Client: My target is a DUF7793 domain-containing protein from Flavobacteriaceae, possibly just one domain of it.

Target sequence: MKKSFENSYATYSLVNNILCVSYKKGQLITLPAAKKIVSDRLRLQDHISLPVLCNISDFQYANYAARNYLAHTGSLLTQAVAIVCADIEQQSMSTYFIDVCVPSVPTRVFLDEPSAFQFLHNYKKVRL

Starting minibinder: GMTEEEQKEFYKQKLREIKAKYGDLLTKDDKYYIDIIIRRNTLIALKGLYKELEDKVKAKLAQ

Co-folded model of the target and the binder:
Amino acid sequence: MKKSFENSYATYSLVNNILCVSYKKGQLITLPAAKKIVSDRLRLQDHISLPVLCNISDFQYANYAARNYLAHTGSLLTQAVAIVCADIEQQSMSTYFIDVCVPSVPTRVFLDEPSAFQFLHNYKKVRL
Amino acid sequence: GMTEEEQKEFYKQKLREIKAKYGDLLTKDDKYYIDIIIRRNTLIALKGLYKELEDKVKAKLAQ
Repeated sequence: MKKSFENSYATYSLVNNILCVSYKKGQLITLPAAKKIVSDRLRLQDHISLPVLCNISDFQYANYAARNYLAHTGSLLTQAVAIVCADIEQQSMSTYFIDVCVPSVPTRVFLDEPSAFQFLHNYKKVRL
Repeated sequence: GMTEEEQKEFYKQKLREIKAKYGDLLTKDDKYYIDIIIRRNTLIALKGLYKELEDKVKAKLAQ
């Protein structure tokens, strides 16, 4: 059964036990925004740990405080993260995020959703 | 006041100045990231990165 949710910053959908988060255009993501993004994700997850696909096609910028929060505290109940980029520039931004913030869970960058889903499939082994 | 395009050009110049003047206080990754954000050319990202690097440089100069 699919679940979906939307707030000012992102849309969320559960697809084959992978949580897909798509960032919205038009807002600088600061720490309060990052906290809201994570809080709504956790509410949708209802205590279930899931692999997460983050689509950043429409994403513009997150400051350091937000990025650091997302990489650490904001990784609660994520088994792994796939970052799906629309272009090479977003791929470079995502690589910078990984290199600087050092996420707490396995995190990889992709230019297409099929490859991202293949990566995340490896983390669907255990129900919680 | 300044138009959005004028603001973009202002912040691109500020980023180039930080890289040129304070590049020794920045990592290779930081300097490459400046080039990427300039190329993306969105005001939100240009302003965001400039503020972040300005703070980083100030902190390093205070050490």

What is the site like?

Consultant: It combines target loop residues, including L28, Q60, Y61 and D87, with helical ones, including Y64, R67, E89, S92, M93 and Y96. The binder meets it with its second and third helices. All the structures and outcomes here are model predictions, untested by experiment.

Client: Real talk, is swapping D29E/E52Q into the binder bad news for binding?

Consultant: Yes, predicted binding suffers badly. D29, in helix 2, rests on target Y96 near the like-charged D99. E52, in helix 3, hydrogen-bonds to target Y61, touches Y64 and forms a salt bridge with R67. Glutamine cannot supply that charge, but the candidate has no reliable pose, and neither swap can be blamed alone.

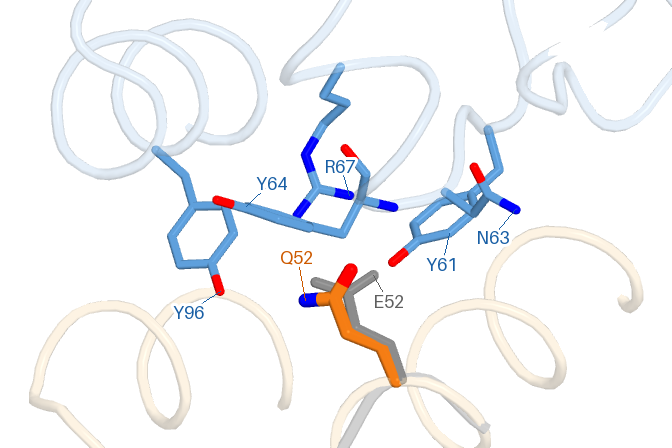
E52Q is overlaid on the earlier pose near target Y61, Y64 and R67, with the old side chain gray, the new one orange and target residues blue. The close-ups each come from a single predicted structure, whose polar contacts are dashed; a bond that most other predictions lack is treated as absent in the text.

Client: Does D29I/E52F weaken or strengthen binding?

Consultant: It weakens it, in the prediction. Isoleucine removes the possible repulsion from target D99, while phenylalanine gives up the polar links to target Y61 and R67. That may be a poor trade, though the binder's placement is too uncertain to tell.

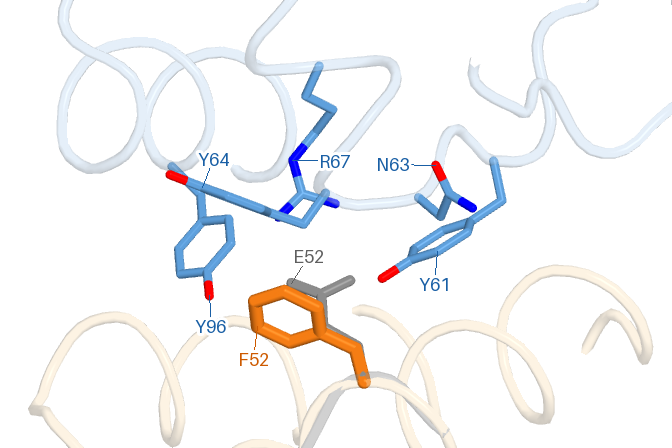
E52F is overlaid on the earlier pose near target Y61, Y64 and R67.

Client: What is the net effect of Y33N?

Consultant: A large predicted loss. The binder's Y33, in helix 2, lies against target Y61, M93 and Y96. Asparagine is small and polar, so it probably cannot cover that aromatic and greasy patch, and no dependable pose emerges.

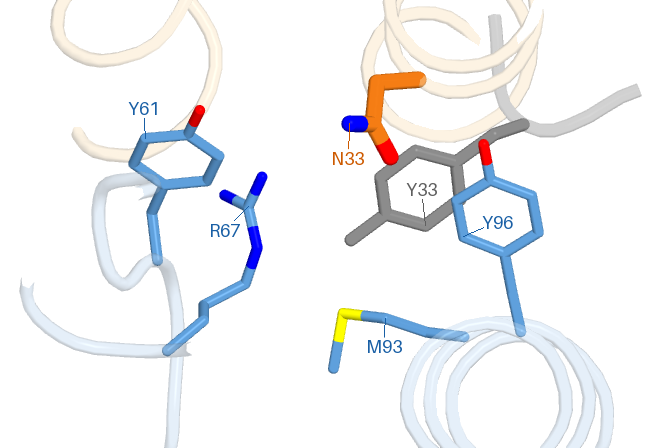
Y33N is shown with target Y61, R67, M93 and Y96.

Client: Label R40H/E52Y as gain, loss or neutral.

Consultant: Loss, and the computed drop is steep. R40, in helix 2, pairs with target D87 and leans on Q90 and M93. Histidine is shorter and mostly uncharged, and tyrosine lacks E52's charge, so both salt bridges are probably forfeited. The new contacts are unresolved.

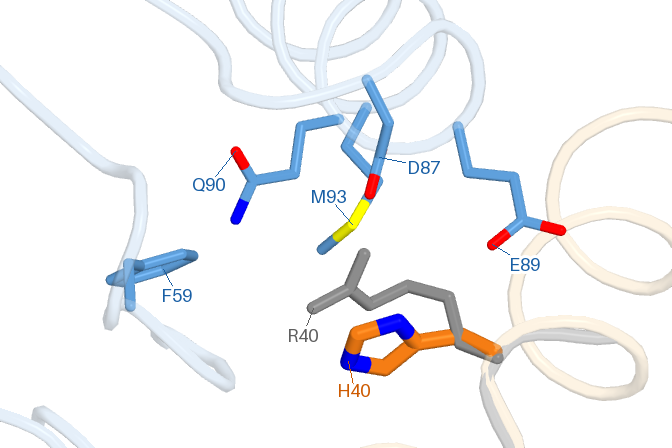
R40H is overlaid on the earlier pose near target D87, Q90 and M93.

Client: True or false: D30N/E52A makes it a weaker binder.

Consultant: True, it is predicted to be weaker. D30, in helix 2, hydrogen-bonds to target Y96, which asparagine could in principle still do. Alanine cannot replace E52's reach toward target R67. With the docking unsettled, the two effects stay entangled.

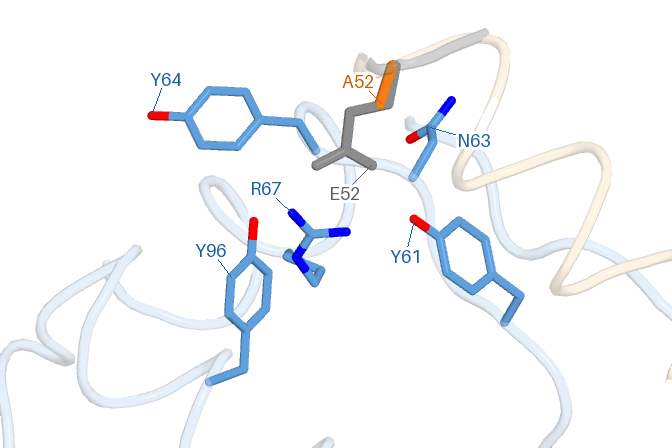
E52A is overlaid on the earlier pose near target Y61, Y64 and R67.

Client: Would you expect Y33F to destabilise the complex?

Consultant: Yes, the complex is likely to be greatly destabilised. Phenylalanine keeps the ring that meets target Y61, M93 and Y96 and drops only the hydroxyl, yet no convincing pose remains. Perhaps this position needs some polarity, although Y33 shows no hydrogen bond to the target that would explain it.

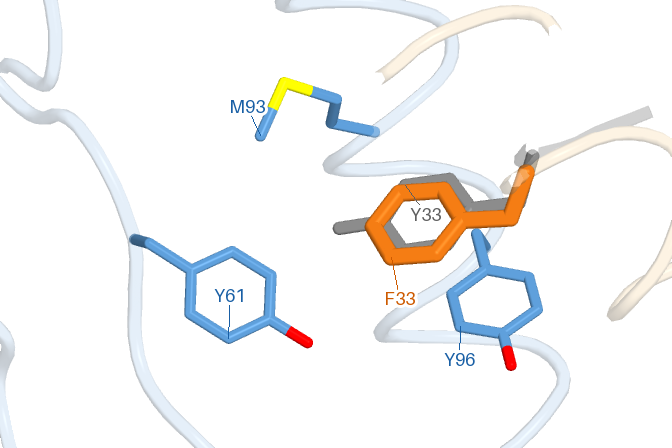
Y33F is shown with target Y61, M93 and Y96.

Client: Is Y33F/R40L bad news for binding?

Consultant: Yes, modelled binding suffers. Besides the missing hydroxyl, leucine removes the charge facing target D87, though it could suit nearby M93. The drop is smaller than with Y33F alone, but neither candidate docks reliably, so I would not infer that leucine helps.

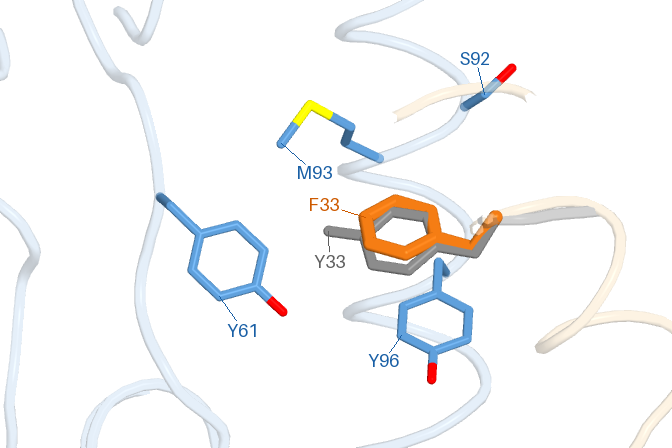
Y33F is overlaid on the earlier pose near target Y61, M93 and Y96.

Client: Does R40I/L49E strengthen binding or weaken it?

Consultant: It is predicted to weaken it sharply. Isoleucine cannot pair with target D87, and glutamate puts a charge where L49, in helix 3, offers a hydrophobic surface to target Y61. Either could hurt, and the model finds no trustworthy arrangement.

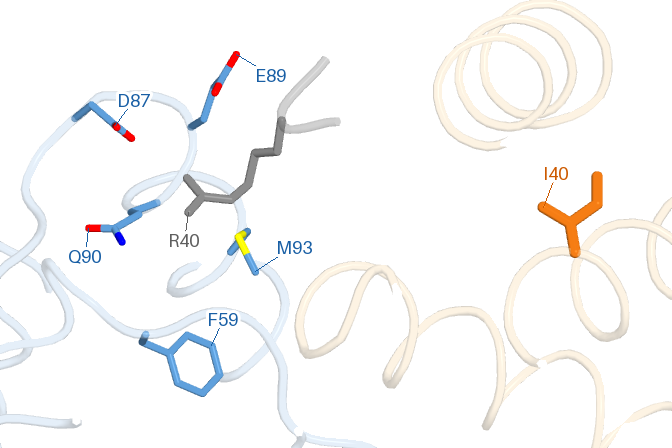
R40I is overlaid on the earlier pose near target D87, Q90 and M93.

Client: What is the net effect of altering the current lead with Y33E?

Consultant: A heavy net loss in predicted binding, with no clear pose. Glutamate replaces the ring against target Y61, M93 and Y96 with a charge that is costly to bury. Like asparagine, it suggests that polarity alone is insufficient here.

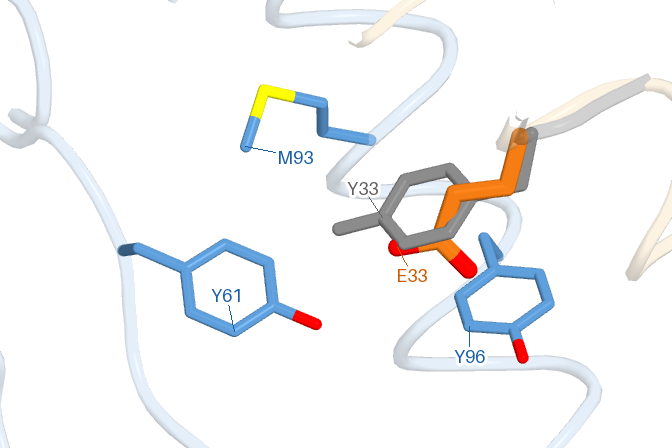
Y33E is overlaid on the earlier pose near target Y61, M93 and Y96.

Client: Gain, loss or neutral for Y32F/A45F?

Consultant: Loss, a large one by prediction. Y32, in helix 2, only grazes target S92, whereas A45, in helix 3, sits against target Y61. A phenyl ring may not fit where a methyl group does, but the pose is indeterminate and the swaps are not separated.

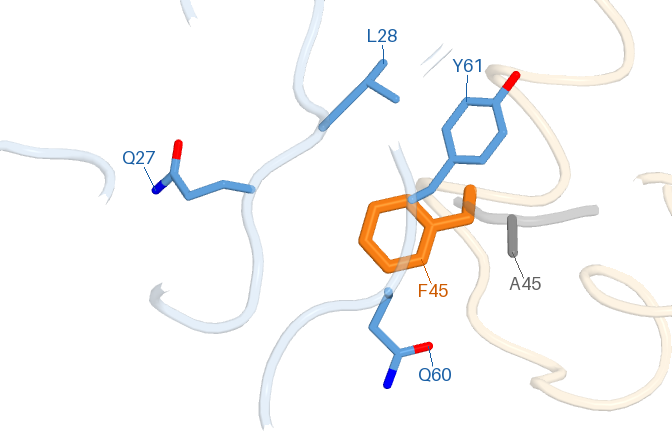
A45F is shown with target Q27, L28, Q60 and Y61.

Client: True or false: D29I/I36M weakens binding.

Consultant: True, expected binding falls a long way. I36, in helix 2, contacts target S92, and methionine is longer and more flexible. No secure pose shows where it goes. Once again, a candidate that removes D29's charge near target D99 brings no benefit, though a second swap clouds the reading.

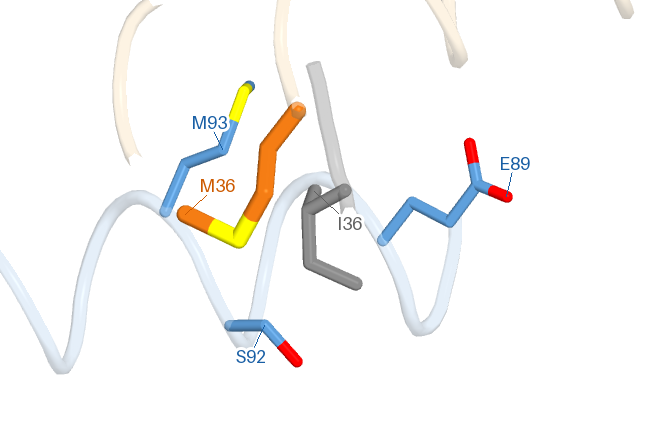
I36M is shown with target E89, S92 and M93.

Client: Would you expect T42N to destabilise the complex?

Consultant: No, the complex is likely stabilised. T42, in the loop between helices 2 and 3, just brushes target Q60, while asparagine settles against it. Its slightly longer reach and amide group plausibly suit the glutamine. This candidate becomes the current lead.

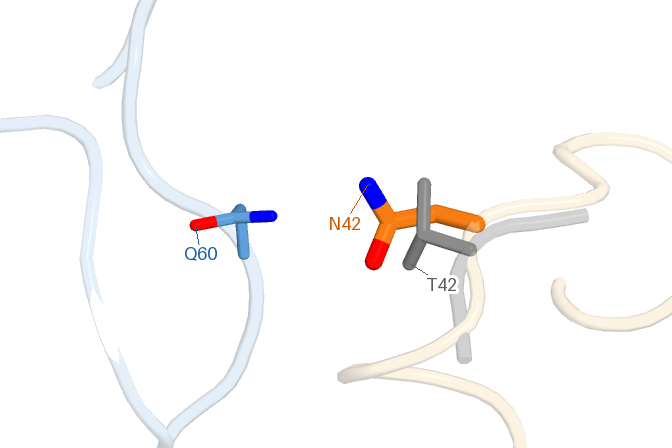
T42N is shown with target Q60.

Client: Real talk, is adding I36V/I44V bad news?

Consultant: No, good news: predicted binding rises. V36 keeps target S92 and also meets E89. V44, in helix 3, keeps target L28 and Q60 but lets go of Q27, and the binder's L49 loses touch with target Y61. Trimming these side chains may let the helices seat differently, though neither swap earns separate credit. Both join T42N in the current lead.

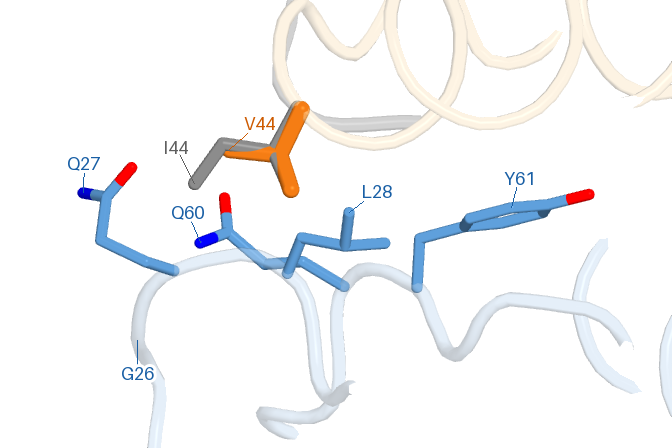
I44V is shown with target Q27, L28, Q60 and Y61.

Client: Does Y33H weaken or strengthen binding?

Consultant: It weakens it greatly, according to the model. Histidine still lies against target M93 and Y96, and trades tyrosine's close packing with Y61 for a hydrogen bond. The smaller ring may cover the patch less well, so a new hydrogen bond is no guarantee of improvement. The current lead keeps Y33.

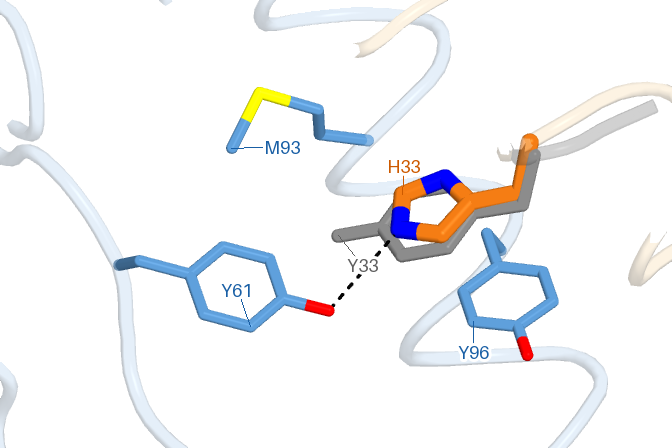
Y33H is shown with target Y61, M93 and Y96.

Client: What is the net effect of Y32R/Y33H?

Consultant: A net gain in predicted binding. H33 now both hydrogen-bonds to target Y61 and nestles against it, while retaining M93 and Y96. The binder's L49 regains target Y61, and its E52 moves a hydrogen bond from Y61 to the backbone of target Y64. Since Y33H alone loses, Y32R makes the difference alongside histidine. Yet R32 holds no lasting target contact, where Y32 skimmed S92, so its effect is presumably indirect. The current lead takes both swaps.

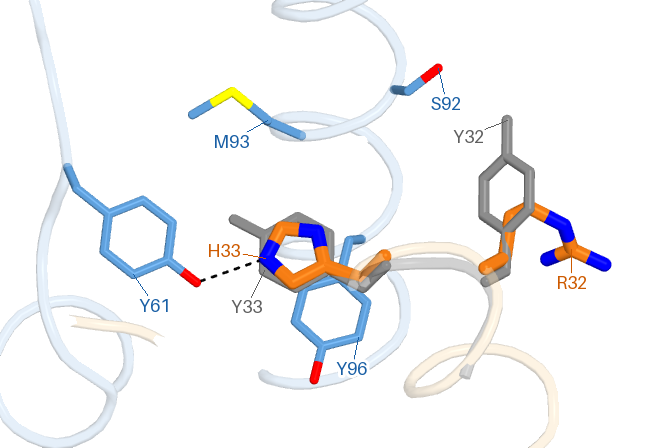
Y32R/Y33H is shown with target Y61, S92, M93 and Y96.

Client: Label D30W as gain, loss or neutral.

Consultant: Loss, and a severe one in the prediction. Tryptophan replaces the small carboxylate that hydrogen-bonds to target Y96 with a bulky ring system. The missing bond or crowding could be responsible, but there is no credible pose to distinguish them.

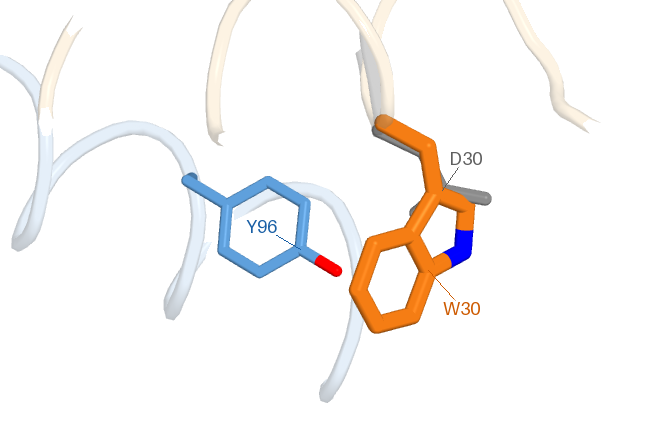
D30W is shown with target Y96.

Client: Which design comes out best overall?

Consultant: The one carrying Y32R/Y33H/I36V/T42N/I44V. It is predicted to bind far better than the start, with a confidently modelled interface.

Its sequence: GMTEEEQKEFYKQKLREIKAKYGDLLTKDDKRHIDVIIRRNNLVALKGLYKELEDKVKAKLAQ

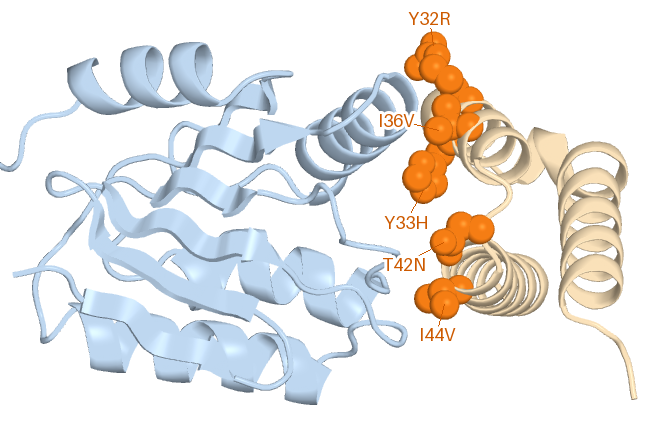
The whole final complex is shown with the target pale blue, the binder pale orange and the side chains that differ from the start as orange spheres.

Client: So what does this target want from a binder?

Consultant: The predictions favor surrounding target Y61 with the binder's H33, I37, A45 and L49. Position 33, which also covers target M93 and Y96, does best with a ring bearing a polar group: tyrosine, or histidine when accompanied by R32. Compact valines suit 36 and 44, at least as a pair, and asparagine at 42 suits target Q60, to which it hydrogen-bonds in the final design.

They also favor keeping the binder's D30 for target Y96, R40 for target D87 and E52 for target R67, although R40 and E52 change only in paired swaps. Avoid asparagine, glutamate, phenylalanine or unaccompanied histidine at 33, and tryptophan at 30. On weaker evidence, be wary of bulk at 45, charge at 49 and replacing D29 merely because it sits near target D99.